# A nanobody interface on toxin Y4kP

The target is Y4kP, a bacterial toxin, and the binder is a 113-residue nanobody.

Target sequence: MKIVWSRKALGDLSAIRAYIARDNPAAARRMVLHLVETLETTLPGAPHIGRPGRIFGTREFVVTGTPYLVPYRVQNETIHLLRLYHGARRWPDAL

Starting nanobody: EVQLVESGGGVVQPGGSLRLSCVASRITVSDLIVAWYRQTPGNQRDWLATIGTSGNTVYADSVKGRFTVSRDNAKNTVYLQMNSLRPEDTALYYCRDFIWDYWGQGTLVTVSS

The two are predicted to dock like this:
């Protein structure tokens, strides 16, 4: 199953890099590599691994070892990455 | 040292075509998310198109149907095929990688006006 990065999701990735790089450019690089690698290796093999999202028709995946939550949609055998949010406190607010 | 190098720019008449190349060195291009941008003097860089690691593509509305991005893994190269060129397509064209945040130095495209 293929992954498509929306323009907004790519913008979010760039913003994450810029934010971390202010204090630690090497950590920013490692975070970006980890986010992309995890999303592109996990979601194609398990497209329903994310929990049902707050928006109808979406799912949400938390990238292991990071505070980042990724809303996505599965349509026509394609995974559309919608956003990358910093959601470190999301679990305490769930259900 | 990782580099992206654009080439293939030049002068072309309106309605013409050009193919730009973005050659990666010291990094495998199929591991990258690569986008094409363009810039006119005094303006910000405008996003045009993106090719993901799986080869999936997304285009800006302004170039959809006229521009095609592709990748040749054997040559470690991403291409931008530009058809039906217009004077407003005159710009400096860049490729960018979102994984390592590398930019090329740009290649100039001039469409006669």
């Amino acid at each position: 199953m293929k992954i498509v990065w929306s323009r907004k999701a790519l913008g979010d990735l760039s913003a994450i890099r810029a934010y971390i790089a202010r204090d630690n450019p090497a950590a920013a690089r490692r975070m970006v590599l980890h986010l992309v690698e995890t999303l592109e290796t996990t979601l194609p093999g398990a497209p329903h691994i994310g929990r049902p999202g707050r928006i109808f028709g979406t799912r949400e995946f938390v990238v292991t070892g990071t505070p980042y939550l990724v809303p996505y949609r599965v349509q026509n055998e394609t995974i559309h990455l919608l956003r990358l949010y910093h959601g470190a406190r999301r679990w305490p607010d769930a259900l | 040292e990782v580099q992206l190098v654009e080439s293939g720019g030049g002068v072309v008449q309106p309605g013409g075509s050009l193919r730009l190349s973005c050659v990666a060195s010291r990094i495998t291009v199929s591991d990258l998310i690569v986008a094409w941008y363009r810039q006119t003097p005094g303006n910000q860089r405008d996003w045009l198109a993106t090719i993901g690691t799986s080869g999936n593509t997304v285009y800006a509305d302004s170039v959809k149907g006229r521009f095609t991005v592709s990748r040749d893994n054997a040559k470690n190269t991403v291409y931008l095929q530009m058809n039906s060129l217009r004077p407003e397509d005159t710009a400096l064209y860049y490729c960018r990688d979102f994984i390592w945040d590398y930019w090329g130095q740009g290649t100039l495209v001039t469409v006669s006006s």

The site spans a target strand, Ile3 to Trp5, and helical stretches from Arg7 to Arg17 and from Arg29 to Glu40. It mixes hydrophobic side chains, including Trp5, Leu10, Leu33 and Val36, with charged ones. Numbering is sequential along each chain and follows no antibody scheme.

All structures and binding effects here are computed, and would need experiments to confirm them. Each variant is built on and compared with the template, meaning the best design so far.

## CDR2 and the surface around target Glu40 and Leu10

With Thr53Asp in place, the binder is predicted to underperform the template. In CDR2, Thr53 rests against target Glu40 and hydrogen-bonds to it. The variant has no reliable bound structure, but repulsion between aspartate and glutamate is a plausible cause.

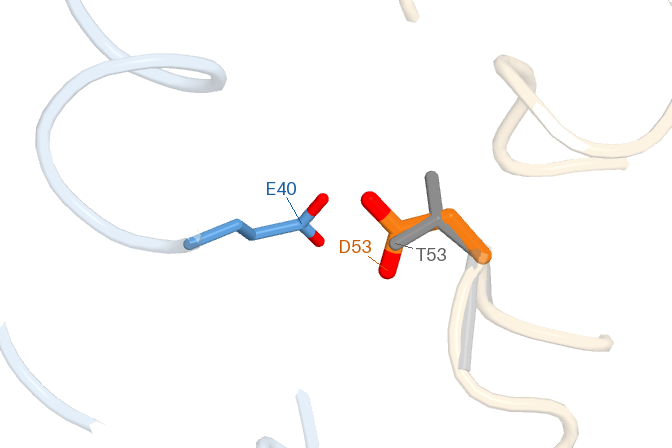
Thr53Asp is laid onto the template's pose near target Glu40, with the old side chain gray, the new one orange and the target blue. The close-ups each come from a single predicted structure, whose polar contacts are dashed; the text goes by what most predictions agree on, which may be fewer bonds.

In the Ser54Glu variant, the modelled bond with the target is weaker than in the template. Binder Ser54 only grazes target Lys2 and Ile3, and the variant cannot be placed with confidence. Another negative charge in this loop may be unwelcome so near target Glu40.

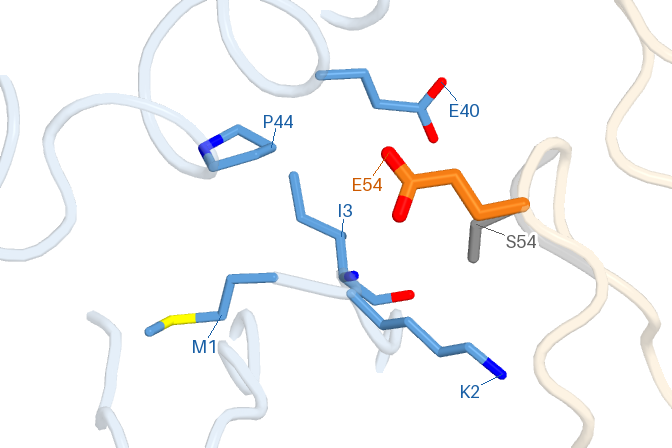
Ser54Glu is laid onto the template's pose among target Met1, Lys2, Ile3, Glu40 and Pro44.

Thr50Met is expected to make the nanobody a looser binder than the template. Thr50, at the start of CDR2, sits against target Leu10. Methionine suits leucine chemically but may be too long for the space, although no dependable pose confirms this.

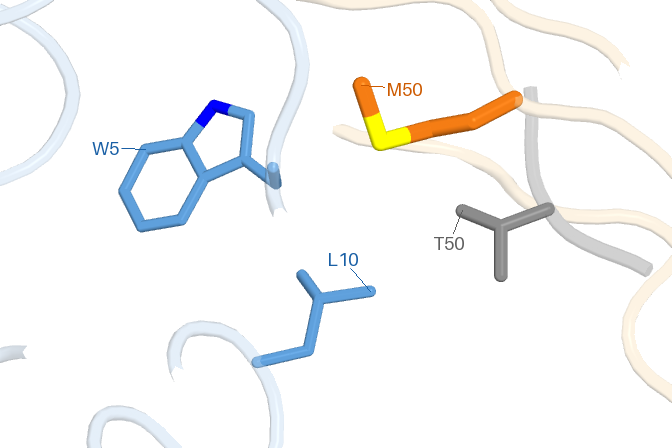
Thr50Met is shown with target Trp5 and Leu10.

Thr50Val and Phe98Trp are evaluated together, and the predicted result is a looser binder. In the template both positions touch target Leu10, and the backbone of Phe98, in CDR3, hydrogen-bonds to target Arg17. Valine removes a hydroxyl and tryptophan adds bulk, but the variant's pose is uncertain and either could be responsible. The starting design remains the template.

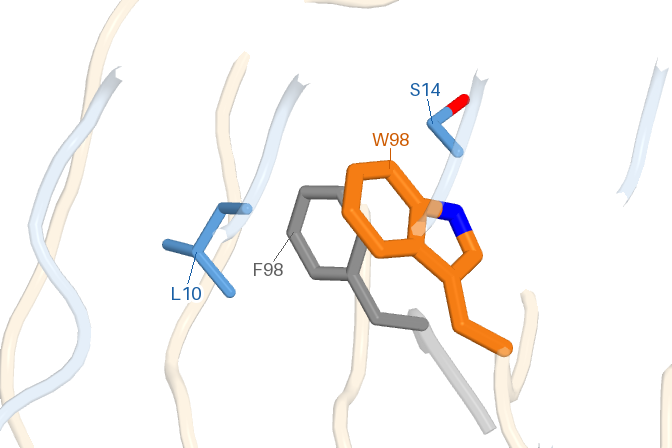
Phe98Trp is shown with target Leu10 and Ser14.

## The target strand and the helices facing CDR3

Val58Asn is predicted to enhance affinity. At the end of CDR2, both the old and new side chains lie against target Val4, so the contacts do not explain the gain. An amide may suit the polar backbone of an exposed strand. Asn58 joins the template.

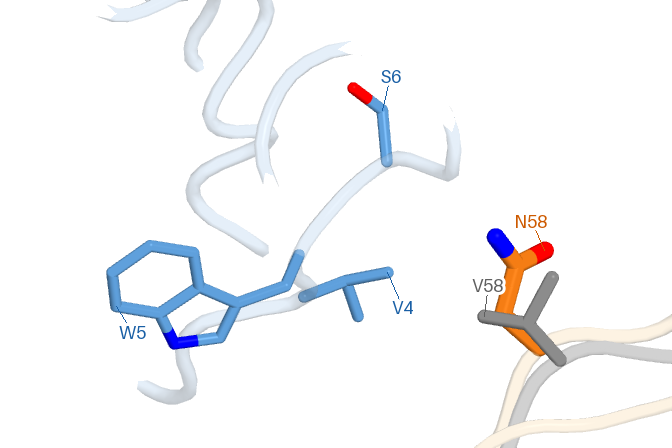
Val58Asn is shown beside target Val4, Trp5 and Ser6.

With Phe98Leu and Ile99Val in place, the binder is predicted to fall far below the template. Binder Phe98 meets target Leu10, while Ile99 meets target Leu33 and Val36 and hydrogen-bonds through its backbone to Arg17. The variant yields no trustworthy pose. Shrinking both side chains may remove packing on which this template depends.

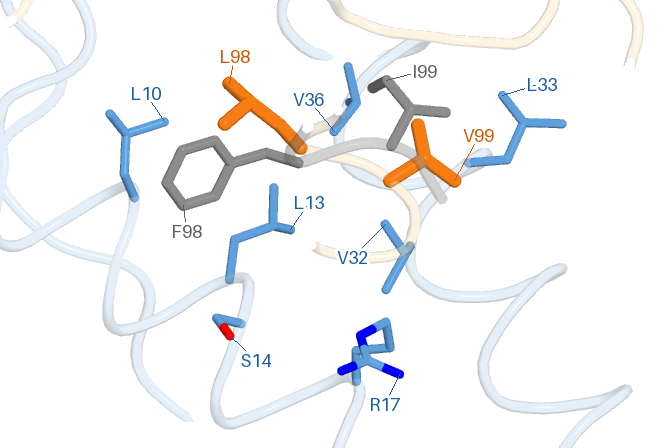
Phe98Leu and Ile99Val are shown with target Leu10, Leu13, Ser14, Arg17, Val32, Leu33 and Val36.

In the variant combining Ile27Val and Trp100Asp, computed binding is stronger than in the template. In CDR3, Trp100 leans on target Arg29; aspartate keeps that contact and adds salt bridges to target Arg17 and Arg29. Position 27, in CDR1, goes from no lasting contact to brushing Arg29. Charge pairing is the likelier explanation, though neither replacement is tested alone. Both are carried forward.

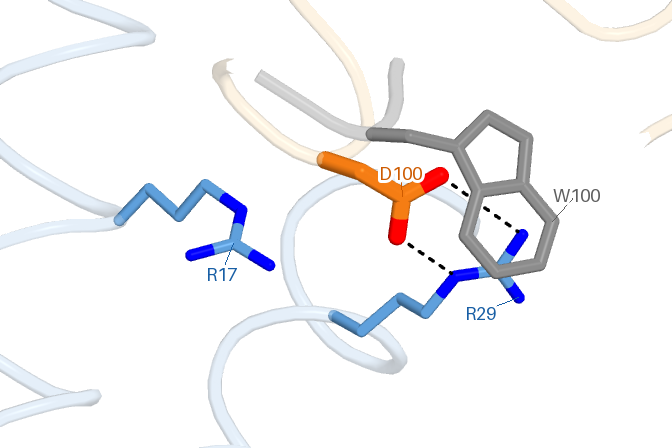
Trp100Asp is shown with target Arg17 and Arg29.

Asn56Arg with Thr57Asp is expected to loosen binding relative to the template. In CDR2, Asn56 contacts target Lys2 and Ile3 and hydrogen-bonds to the Ile3 backbone. Arginine retains only the contact with Lys2, which is also positive, and binder position 57 loses its faint touch on target Val4. The lost hydrogen bond may matter, but the effects of the replacements cannot be separated.

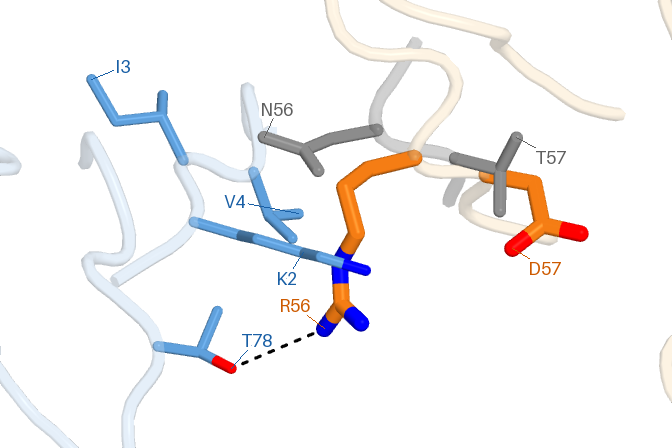
Asn56Arg and Thr57Asp are shown with target Lys2, Ile3, Val4 and Thr78.

## The surface around target Trp5, Leu33 and Val36

Gly52Leu is evaluated next, and the modelled result is a far tighter binder than the template. Glycine makes no stable contact from this CDR2 position, whereas leucine reaches target Trp5 and Val36, probably burying their hydrophobic surface.

The neighbours rearrange too. Binder Trp47 gains contact with target Leu10, while binder Ser54 settles against target Glu40 and binder Asn56 hydrogen-bonds to it. Binder Ile33 gives up its packing against target Trp5, Leu10 and Val36. Leu52 enters the template.

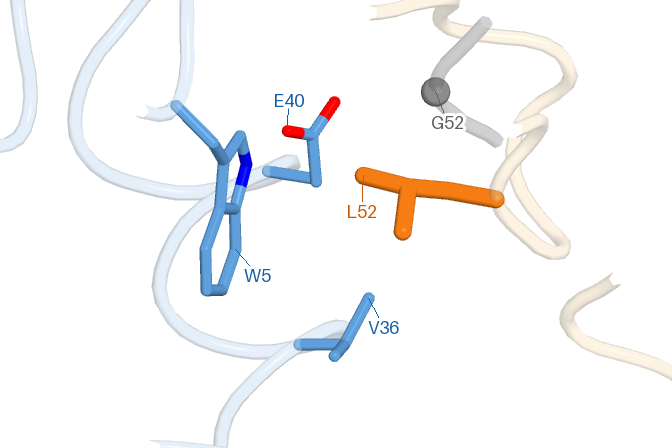
Gly52Leu is shown with target Trp5, Val36 and Glu40.

Ile99Val alone is predicted to be affinity-neutral. Either side chain lies against target Arg29 and Leu33, so isoleucine's extra carbon seems dispensable here. The template keeps Ile99.

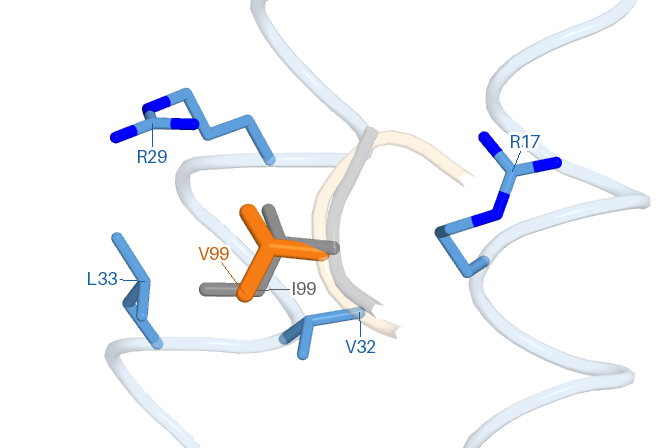
Ile99Val is shown with target Arg17, Arg29, Val32 and Leu33.

With Ile33Glu and Arg96Tyr in place, the binder is predicted to underperform the template by a wide margin. In CDR1, Ile33 lightly touches target Val32 and Val36, and glutamate presses a charged side chain against Val36. In CDR3, tyrosine removes a positive charge near target Arg17 but trades Arg96's hydrogen bond to target Ser14 for a glancing contact. Binder Ser54 also loses its hydrogen bond to target Glu40. Charge on a hydrophobic surface and lost hydrogen bonding could both contribute.

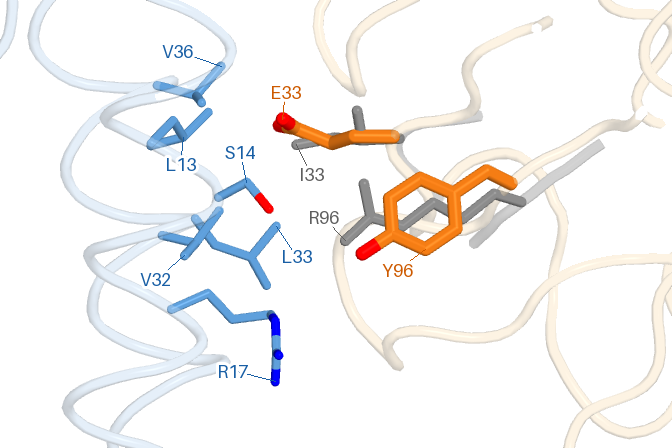
Ile33Glu and Arg96Tyr are shown with target Leu13, Ser14, Arg17, Val32, Leu33 and Val36.

In the variant that applies Phe98Leu and Ile99Val to the current template, the modelled bond is stronger. Binder Phe98 now rests on target Leu13 and Ser14, whereas leucine only skims Ser14 and Arg17. Binder position 99 keeps its contacts with target Arg29 and Leu33.

Since Ile99Val alone is neutral on this template, the gain points to Leu98, at least alongside Val99, although the contacts do not show why. The same pair fares far worse on the earlier template, so the intervening replacements may have reduced reliance on Phe98. Both are carried forward.

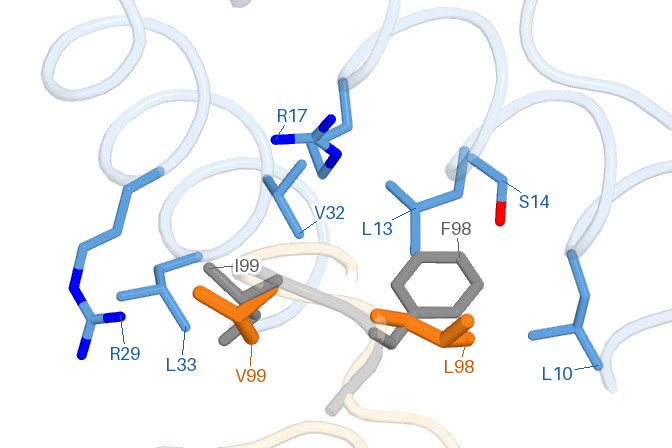
Phe98Leu and Ile99Val are shown with target Leu10, Leu13, Ser14, Arg17, Arg29, Val32 and Leu33.

Leu52Gly with Val99Ile is expected to make a far looser binder than the template. Binder Leu52 lies against target Trp5, Val36 and Glu40, and Val99 against target Arg29 and Leu33. With both reverted, no convincing pose emerges. The earlier single replacements suggest that losing leucine is the main cost.

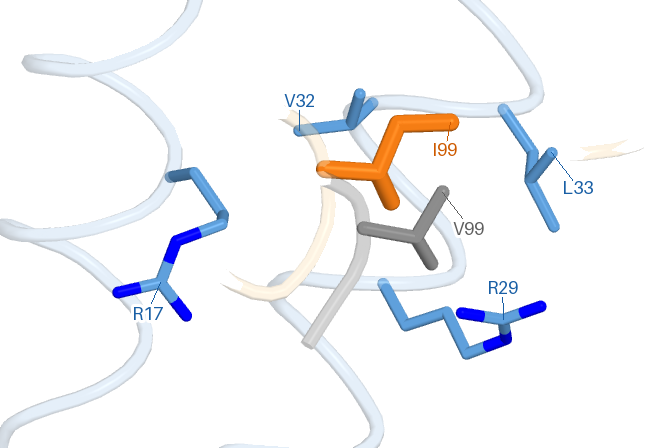
Val99Ile is shown with target Arg17, Arg29, Val32 and Leu33.

## The target helix from Arg29 to Glu40

Ser54Arg is under evaluation, and the result is predicted to bind about as tightly as the template. Binder Ser54 touches and hydrogen-bonds to target Glu40. Arginine instead forms a salt bridge with target Glu37 and rests on Thr41, while binder Asp101 loses its salt bridge to target Arg17. The gains and losses may cancel, and Ser54 stays.

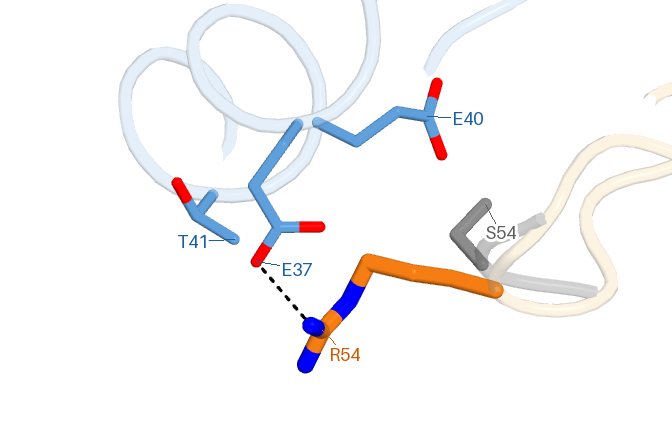
Ser54Arg is shown with target Glu37, Glu40 and Thr41.

Ser54Lys is predicted to reduce affinity. Lysine gives up serine's contacts with target Glu40 and merely brushes Thr41. Unlike arginine, it finds no compensating salt bridge, which suggests that positive charge alone is insufficient here.

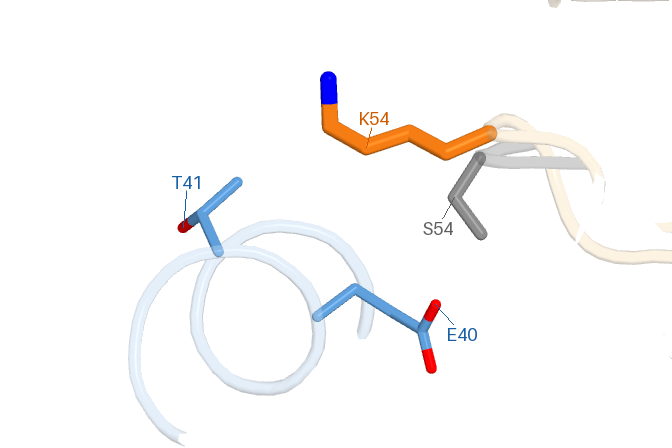
Ser54Lys is shown with target Glu40 and Thr41.

With Val99Glu in place, the binder is computed to fall far short of the template. Valine lies against target Arg29 and Leu33; glutamate forms a salt bridge with Arg29 and touches Arg17, but leaves Leu33.

The wider interface shifts. Binder Asp31, Thr53 and Leu98 gain contacts with target Arg29, Leu33 and Ser14, respectively. However, binder Asp46 loses its salt bridge to target Arg7, and target Glu40 loses its packing with binder Leu52 and its hydrogen bond with Ser54. The new charge pair may draw the nanobody into a poorer overall fit.

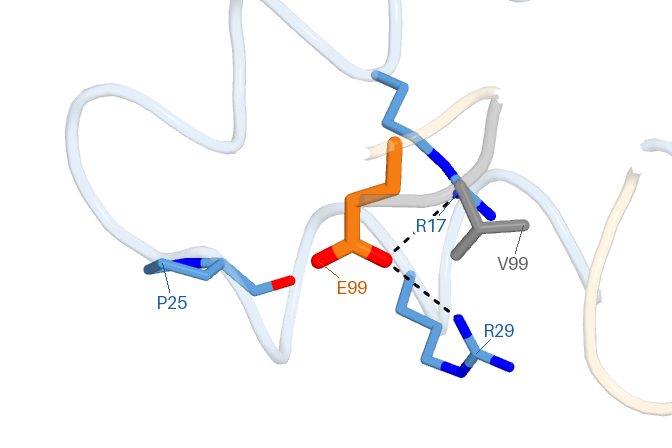
Val99Glu is shown with target Arg17, Pro25 and Arg29, with the old binder laid onto the new pose.

In the Leu52Asn variant, predicted binding is weaker than in the template. Asparagine still touches target Glu40 and hydrogen-bonds to it and to the Ile3 backbone, but lacks leucine's contacts with target Trp5 and Val36. Binder Ile33 returns to those residues, and the backbone of binder Thr53 bonds to Glu40.

Meanwhile, binder Asp46 loses its salt bridge to target Arg7, and binder Ser54 and Asn56 lose, respectively, their packing and hydrogen bond with Glu40. The new polar contacts apparently cannot replace leucine's hydrophobic fit, and Leu52 stays.

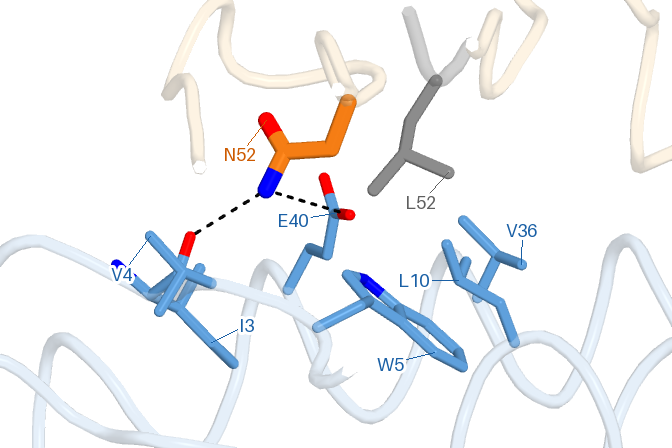
Leu52Asn is shown with target Ile3, Val4, Trp5, Leu10, Val36 and Glu40.

## The whole interface

The best design carries Ile27Val, Gly52Leu, Val58Asn, Phe98Leu, Ile99Val and Trp100Asp. It is predicted to bind far better than the starting nanobody, and its interface is modelled with confidence.

Final nanobody: EVQLVESGGGVVQPGGSLRLSCVASRVTVSDLIVAWYRQTPGNQRDWLATILTSGNTNYADSVKGRFTVSRDNAKNTVYLQMNSLRPEDTALYYCRDLVDDYWGQGTLVTVSS

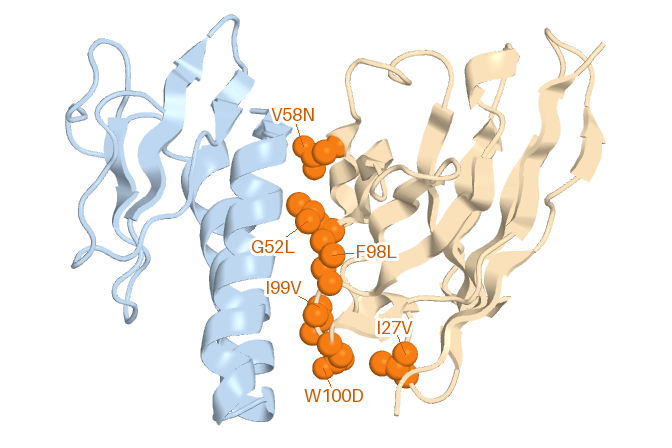
The final complex is shown with the target pale blue, the binder pale orange and the side chains that differ from the start as orange spheres.

The predictions favor hydrophobic packing bordered by well-placed polar groups. The clearest preference is for leucine at binder position 52, against target Trp5 and Val36. Binder Trp47 and Thr50 cover target Leu10, and a branched hydrophobic residue at 99 meets target Leu33 and Arg29. Leu98 with Val99 is favored only on the later template, so that pair should be judged in context.

Along the target strand, the predictions favor asparagines at binder positions 56 and 58, which in the final design hydrogen-bond to the backbones of target Ile3 and Trp5. Binder Ser54 and Asn56 hydrogen-bond to target Glu40, with arginine a tolerated alternative at 54. Acidic side chains suit the target's arginines: binder Asp46, Asp100 and Asp101 pair with Arg7, Arg29 and Arg17, respectively.

The predictions disfavor glycine or asparagine at binder position 52, lysine at 54 and glutamate at 99, as well as Thr50Met, Thr53Asp and Ser54Glu on the starting design. Thr50Val with Phe98Trp, Asn56Arg with Thr57Asp, and Ile33Glu with Arg96Tyr are disfavored as pairs. Above all, they favor adding salt bridges and hydrogen bonds only where the hydrophobic contacts of positions 52 and 99 survive.